The target is the ribonuclease VapC from an unclassified Bacteroidota bacterium, possibly just one domain of the protein. The site is mostly helical, with L19, R31, S34, E35 and S38 forming one part and the stretch from S65 to R76 another. Loop residues, including S40, A77 and P78, and the strand residue F80 complete it.

Target sequence: METRRIADVFLDTGHVVALADPRDRHHAIAREWSEQGSRSQGQVVTTRAVLVEIGNILSSVKSRSFAAQYITAVERAPAFEVVPLSEKLFRRGFELFEEREDKAWGLTDCISFVAMRDRKLRDALSADGDFQQAGFNALLRS

The binder is a 113-residue nanobody, numbered sequentially rather than by an antibody convention. All mutations are in the nanobody, and each variant is compared with the working design, the best so far. Structures and binding effects are computed rather than measured, so they may be mistaken.

Starting sequence: QVQLQESGGGLVQAGGSLRLSCAASGNTYDIIYIGWYRQAPGKEREFVAAILGDTIRFYADSVKGRFTISRDNAKNTVYLQMNSLKPEDTAVYYCASGPGTYWGQGTQVTVSS

This is the structural model for those sequences.
């Protein structure tokens, strides 16, 4: 008999983008992880920088309402932890961004990697290869 | 512009079940989020569950595994199935749409021990 458990996971922008559009190639797997997570005892961790990025990417007239309501849901649901974008977190993310001249990692991703290491997270709700390059498990890539 | 009507509350024994409904009417084109909240006497209103779109669900830790939120788009109605009810679930239950802009009048749920 298998018992499935959802460990604590990091919420990345790509997960929300995939949820927002039924035609996104990761939509089905994102929806599956969202359903499993809603019944899980684990925490979902994200950063304020990720929430800003969600709002920016999903800013069109067609997607704006979804983004606003998703961000609201994240802020209201106790299973979600939004790590503040403190000066210290920003500085550490920016230092990683500067140091890795060999990578195309965005600044938001660098901030995410720092937050994930601080929380000892391995799994991210993301399809982004950058998370794998950084040593994390990108769950939407199956 | 948007009206929300809760129904399905009542008195039930501990361990029992109730199903709450939140029917939306009026200009509902923009509503994709419906949340359930509850308020016990002398306490702050607290989040219970929410559904965004058809399938994205959120639950408070205190209700996970016991409550299930669902939506019937044909009826513009969101349901909260409440199983394994406990006396601490006793409260007035409210549904709300969007970022808290529209609220229903509430429905009383009383769970006796």
């Amino acid at each position: 008999m298998e018992t499935r458990r959802i460990a604590d996971v990091f919420l990345d922008t790509g997960h929300v983008v995939a949820l927002a559009d039924p035609r996104d190639r990761h939509h089905a797997i994102a929806r599956e992880w969202s359903e499993q997570g809603s019944r899980s005892q684990g925490q979902v961790v994200t950063t304020r920088a990720v929430l800003v990025e969600i709002g920016n990417i999903l800013s069109s007239v067609k997607s704006r309402s979804f983004a606003a309501q998703y961000i609201t849901a994240v802020e209201r649901a106790p299973a979600f932890e939004v790590v503040p974008l403190s000066e210290k977190l920003f500085r550490r993310g920016f230092e990683l961004f500067e140091e890795r001249e060999d990578k195309a990692w965005g600044l938001t991703d660098c901030i995410s990697f720092v937050a994930m290491r601080d929380r000892k997270l391995r799994d991210a709700l993301s399809a982004d290869g950058d998370f794998q390059q950084a040593g994390f498990n990108a769950l939407l890539r199956s | 512009q948007v009206q929300l009507q809760e129904s399905g509350g009542g008195l039930v024994q501990a361990g029992g079940s109730l199903r709450l409904s939140c029917a939306a009417s009026g200009n509902t084109y923009d509503i994709i989020y419906i949340g359930w909240y509850r308020q016990a006497p002398g306490k702050e209103r607290e989040f219970v569950a929410a559904i965004l779109g058809d399938t994205i669900r959120f639950y408070a830790d205190s209700v996970k595994g016991r409550f299930t939120i669902s939506r019937d788009n044909a009826k513009n109605t969101v349901y909260l199935q409440m199983n394994s009810l406990k006396p601490e679930d006793t409260a007035v239950y409210y549904c709300a749409s969007g970022p808290g802009t529209y609220w229903g009048q509430g429905t009383q749920v009383t769970v006796s021990s």

## Variant 1: R57Y

R57, in CDR2, forms a salt bridge with the target's E35. Replacing it with tyrosine leaves computed binding about the same, and the starting design stays. Y57 packs against E35, so ring contact may compensate for the lost charge pair, or the bridge may contribute little.

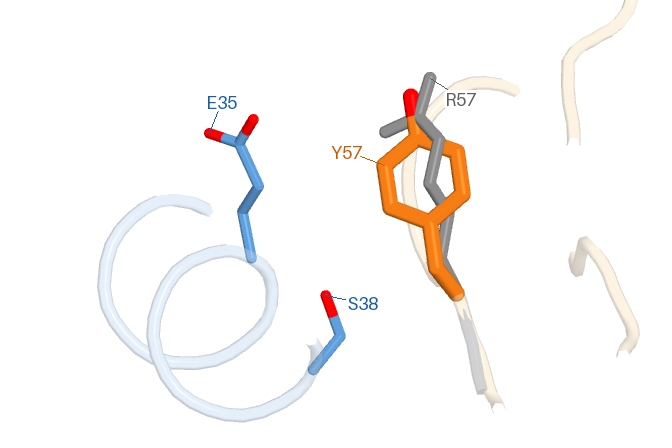
R57Y beside E35 and S38, with the old side chain in gray, the new one in orange and target residues in blue. The close-ups each come from a single predicted structure, whose polar contacts are dashed; the text counts only contacts that most of the models share.

## Variant 2: T55W

T55, also in CDR2, rests against the target's R31. With tryptophan here computed binding goes up, and this becomes the working design. W55 keeps R31 and reaches L19 and H27, while the binder's P99 gains contact with A68 and R57 loses its salt bridge. The broad indole probably covers surface that threonine is too small to reach.

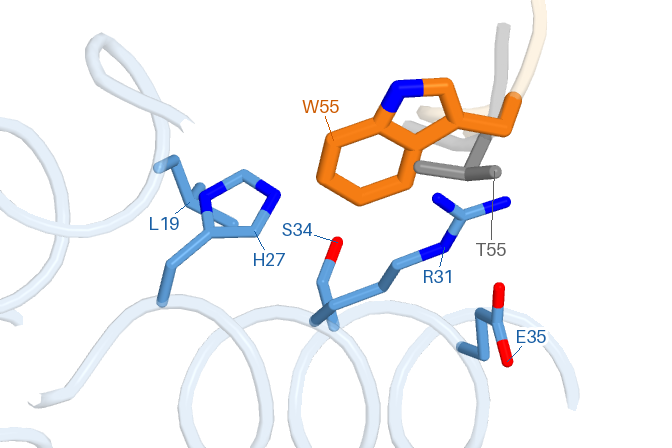
T55W with target residues L19, H27, R31, S34 and E35.

## Variant 3: I32N

I32, in CDR1, lies against the target's F66 and Q69 and makes a backbone hydrogen bond to Q69. Asparagine is predicted to impair binding and is dropped. N32 hydrogen-bonds to Q69 but leaves F66. The binder's D30 and Y33 lose their backbone bonds to Q69, though Y29 gains one. A polar amide seems a poor substitute for hydrocarbon beside the phenyl ring.

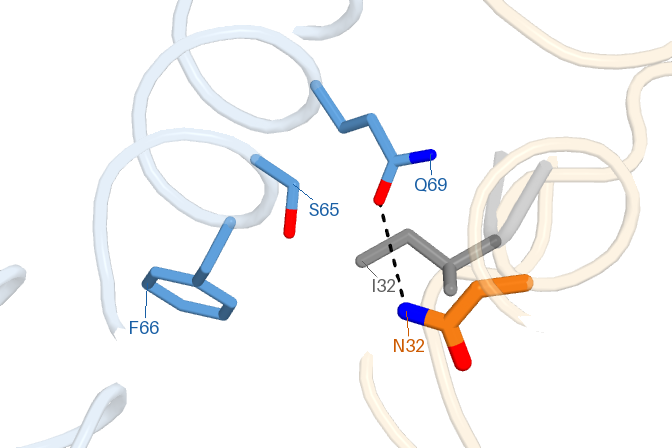
I32N with target residues S65, F66 and Q69.

## Variant 4: Y29D

Y29, in CDR1, has no consistent contact with the target. The aspartate variant is predicted to bind better, so Y29D joins T55W in the working design. D29 makes no lasting contact either, and the contacts do not explain the gain.

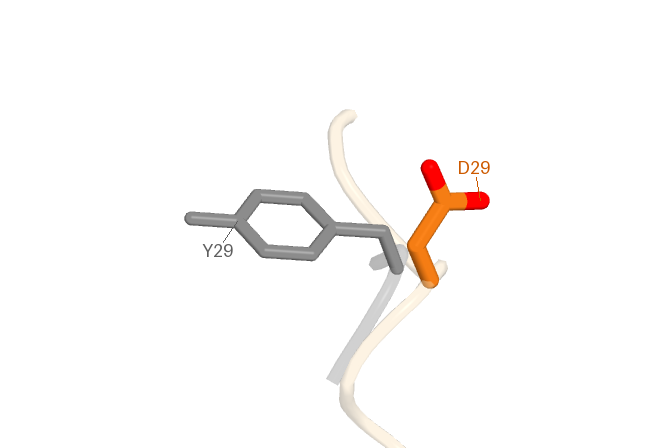
Y29D, with no target residue close enough to draw.

## Variant 5: F58L

F58, in CDR2, sits on the target's A73, A77 and F80. Computed binding goes down with leucine, and phenylalanine stays. L58 keeps A77 and F80 but loses A73, and the binder's I56, Y59 and K64 lose contact with F66, S38 and S40, respectively. In this setting, the smaller side chain may seat the surrounding segment less well.

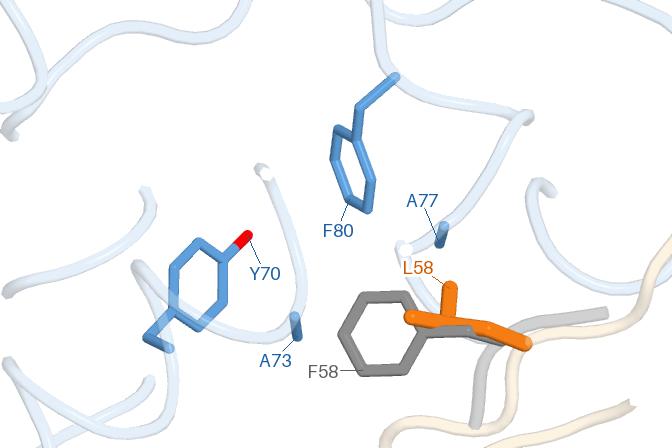
F58L with target residues Y70, A73, A77 and F80.

## Variant 6: D30N, Y33F, I56E, G98K

D30 makes backbone hydrogen bonds to the target's S65 and Q69, and Y33 bonds to Q69 through its backbone while lying against Q69, A73 and R76. I56 contacts L19 and F66, and G98, in CDR3, grazes Q69 and R76.

The combination is predicted to bind far worse and is discarded. It yields no reliable model of the complex. A carboxylate between hydrophobic L19 and F66 is a plausible problem, as is a lysine near R76, but neither is tested alone.

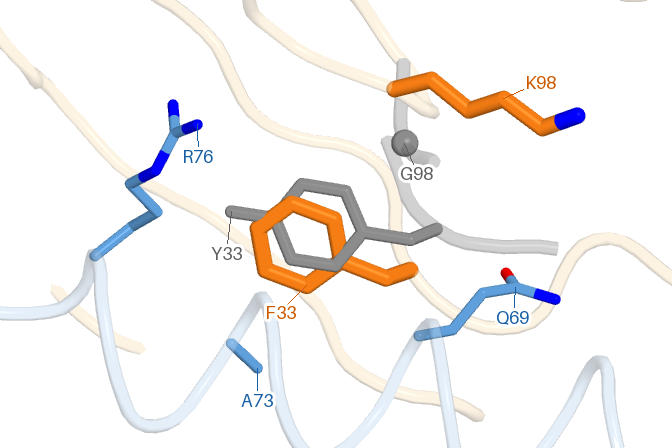
Y33F and G98K with target residues Q69, A73 and R76.

## Variant 7: P99A

P99, in CDR3, now packs against the target's Q69. Alanine is predicted to impair binding and is not kept. A99 and framework Y37 gain hydrogen bonds to the target's R76, but Y33 and T101 lose their contacts with it, and D30 loses its bond to S65. Without the proline ring, CDR3 may settle differently, and here the exchange appears unfavorable.

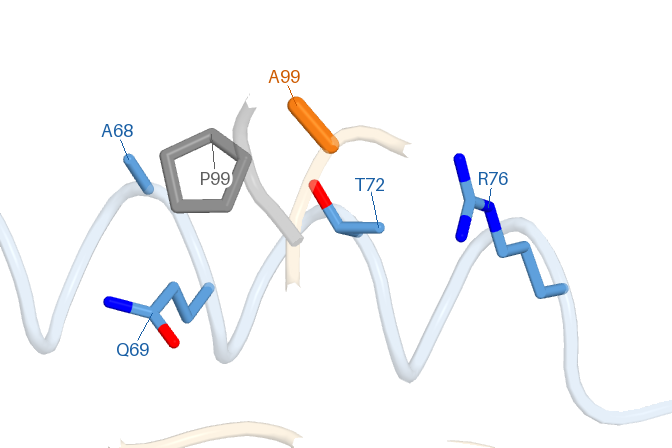
P99A with target residues A68, Q69, T72 and R76.

## Variant 8: R57K, F58L, P99A

R57 only brushes the target's S38, F58 covers A73, A77 and F80, and P99 meets Q69. With all three mutated, computed binding falls, and the working design stands.

K57 makes a backbone hydrogen bond to S38, L58 again loses A73, and A99 makes only glancing contacts. Despite some gains elsewhere, L52 loses F66 and W55 loses H27. The result agrees with F58L and P99A alone and leaves the lysine's own effect unknown.

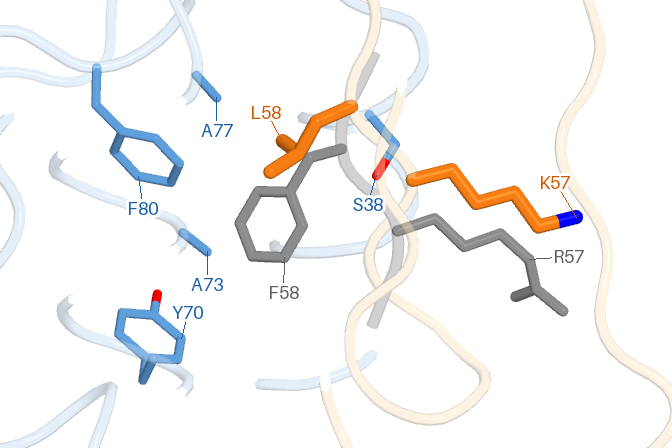
F58L and R57K with target residues S38, Y70, A73, A77 and F80.

## Variant 9: Y33K, W55M, P99T

Y33 lies along the target's Q69, A73 and R76, W55 covers L19, H27 and R31, and P99 touches Q69. Computed binding drops sharply, and the variant is set aside. Its placement on the target is too uncertain to give contacts. Replacing two interface rings with flexible chains could cost much of the packing, although the three effects cannot be separated.

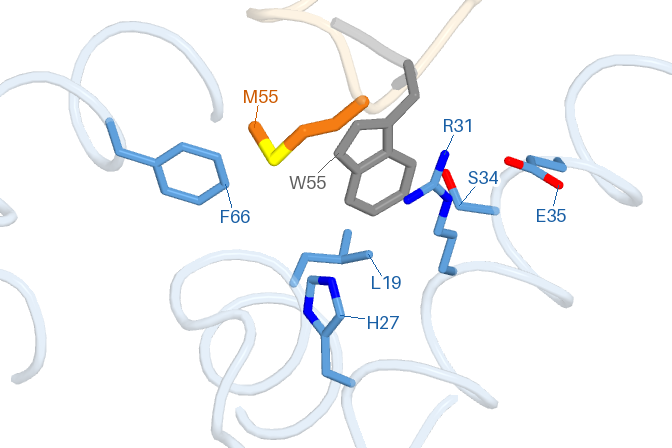
W55M, laid onto the earlier design's pose, with target residues L19, H27, R31, S34, E35 and F66.

## Variant 10: I32V, L52F, I56Y, F58R

I32, L52 and I56 all touch the target's F66. I32 and L52 also meet Q69, L52 reaches Y70, I56 reaches L19, and F58 rests on A73, A77 and F80.

These mutations are predicted to impair binding severely, and none is retained. No dependable binding mode emerges. Two added rings might crowd F66, and arginine brings charge to a nonpolar patch, but any of the four could contribute.

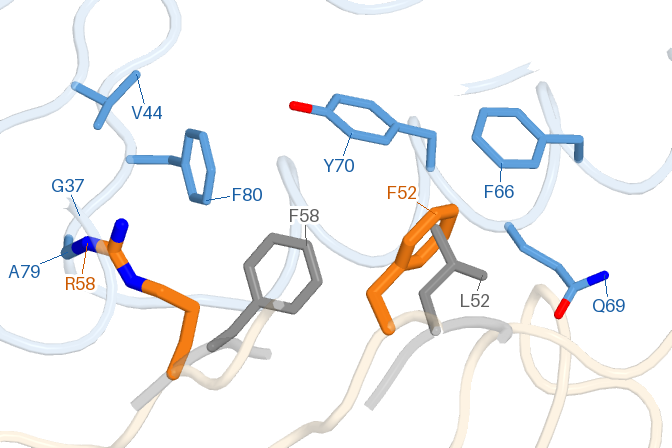
F58R and L52F with nearby target residues, including F66, Q69, Y70 and F80.

## Variant 11: I31M, Y33K, S97P, P99R

I31, in CDR1, skims the target's Q69, Y33 spans Q69, A73 and R76, S97 in CDR3 makes a backbone hydrogen bond to R76, and P99 contacts Q69.

This variant is predicted to bind much worse and is dropped, with no trustworthy complex to inspect. Two new positive charges near R76 may be repelled, and proline at 97 could distort the backbone that bonds to it.

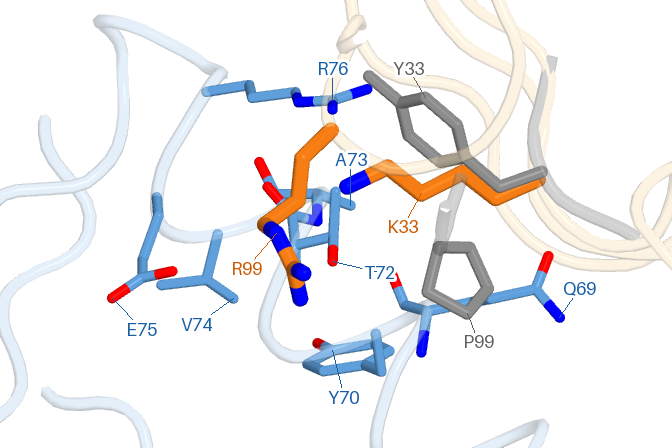
Y33K and P99R, laid onto the earlier design's pose, with target residues including Q69, T72, A73 and R76.

## Variant 12: D30S, I32S, W55R, G98Q

D30 bonds through its backbone to the target's S65 and Q69, I32 engages F66 and Q69, W55 covers L19, H27 and R31, and G98 lightly touches Q69 and R76.

Computed binding goes down steeply, leaving the working design unchanged. The model cannot place the nanobody with confidence. Losing hydrophobic side chains at 32 and 55 would fit the earlier single mutations, and R55 might also repel the target's R31.

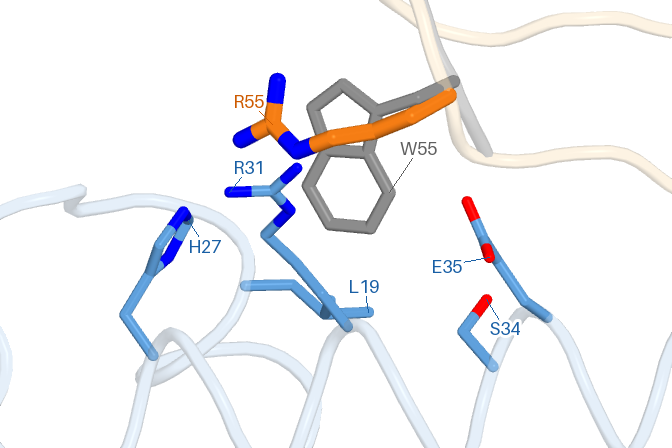
W55R with target residues L19, H27, R31, S34 and E35.

## Variant 13: T28P, G53E, G100L

T28 in CDR1, G53 in CDR2 and G100 in CDR3 all lack persistent target contacts. Together the mutations are predicted to improve binding greatly, and all three enter the working design.

Only E53 engages the target steadily, packing against F66 and hydrogen-bonding to Q69 through both backbone and side chain. Y33 gains T72 and P99 bonds to R76, while D30 loses its backbone bonds and I32 leaves F66. E53 is a tempting explanation, but adding a proline and removing two glycines could also stiffen the loops.

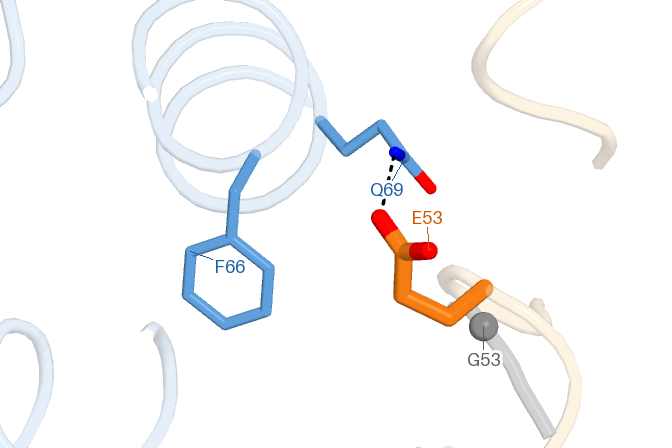
G53E with target residues F66 and Q69.

## Variant 14: R57L

R57 makes only marginal contact with the target's S38. With leucine, computed binding goes down a long way, so arginine stays. L57 grazes S38 just as lightly, while P99 trades its hydrogen bond to R76 for packing against Q69. These changes hardly explain so large a loss. Tyrosine was tolerated in the starting design, so a simple need for positive charge is doubtful.

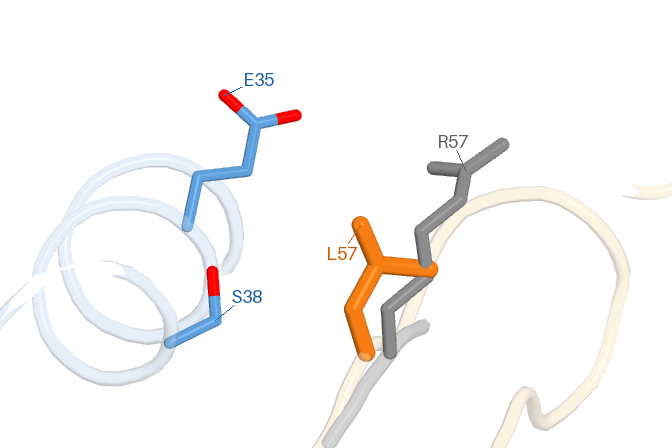
R57L with target residues E35 and S38.

## Variant 15: I31L, I56L, F58L, P99A

I31 has no regular target contact, I56 touches F66, and F58 lies on Y70, A73 and F80. P99 meets A68 and makes a backbone hydrogen bond to R76. The variant is predicted to bind better and becomes the working design.

The nanobody shifts on the target. L58 now covers A73, A77 and F80, while L31, L56 and A99 touch only lightly. I32 regains F66 as E53 leaves it, and D29 and I32 gain backbone bonds to Q69. F58L and P99A were each unfavorable earlier, so their effects may depend on the surrounding mutations and the pose, or the other two changes may outweigh them.

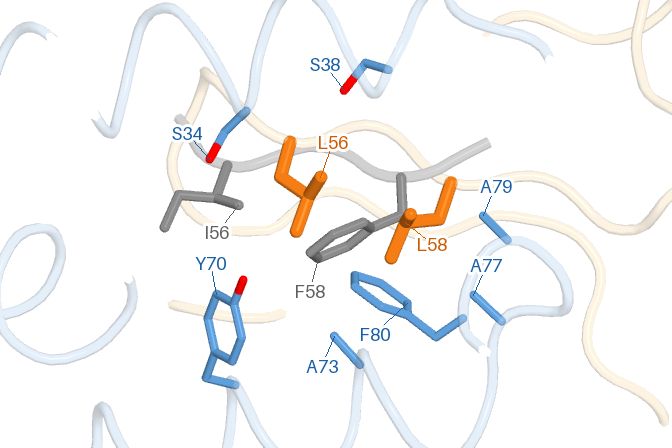
F58L and I56L with target residues including S34, S38, Y70, A73, A77 and F80.

## Variant 16: D29E, L56N, R57L, L100F

D29 and R57 make backbone hydrogen bonds to the target's Q69 and S38, respectively. L56 brushes S34, S38, Y70 and F80, and L100 now rests on T72 and R76.

The set is predicted to impair binding heavily and is rejected. No credible complex is obtained. R57L is a suspect, given its effect alone, but the other mutations may add to the loss.

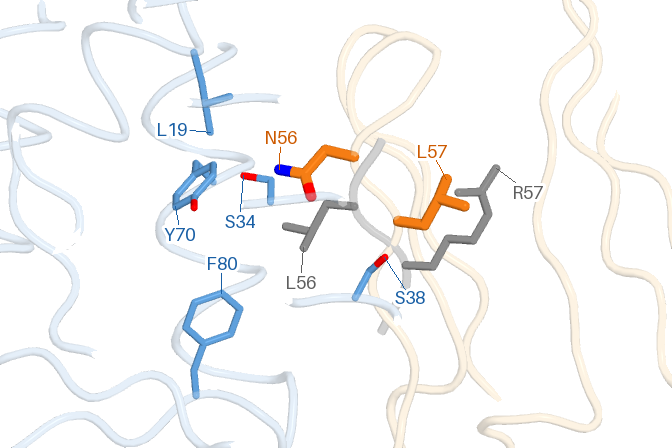
L56N and R57L with target residues L19, S34, S38, Y70 and F80.

## The resulting design

Variant 15 is the best overall, carrying T28P, Y29D, I31L, G53E, T55W, I56L, F58L, P99A and G100L. It is predicted to bind far better than the start, with a confidently modelled interface.

Final sequence: QVQLQESGGGLVQAGGSLRLSCAASGNPDDLIYIGWYRQAPGKEREFVAAILEDWLRLYADSVKGRFTISRDNAKNTVYLQMNSLKPEDTAVYYCASGALTYWGQGTQVTVSS

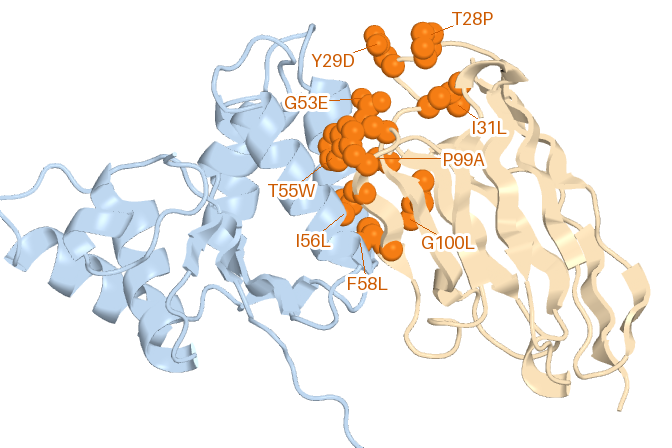
The final complex, with the target in pale blue, the binder in pale orange and side chains that differ from the start as orange spheres.

## What this target wants

The predictions favor hydrophobic cover for the target's F66, supplied by the binder's I32, L52 and W55, with CDR1 backbone hydrogen bonds to neighboring Q69 from D29, I32 and Y33. A large aromatic at 55 has direct support, and its indole also spans L19, R31, S34 and E35. Y33 lies along Q69, T72 and A73.

The target's A73, A77 and F80 suit a hydrophobic residue at 58, with the choice of phenylalanine or leucine apparently depending on context. The binder's F47 and L100 pack against R76. Around these contacts, D54 forms a salt bridge with the target's R31, and R57 and K64 hydrogen-bond to S38 and S40. Aspartate at 29 is favored over tyrosine for unclear reasons, while P28, E53 and L100 are supported only as a group.

The clearest things to avoid, by these predictions, are asparagine at 32 and leucine at 57. Charged replacements at 33, 55, 56 and 58 also look unpromising, though they appear only alongside other mutations.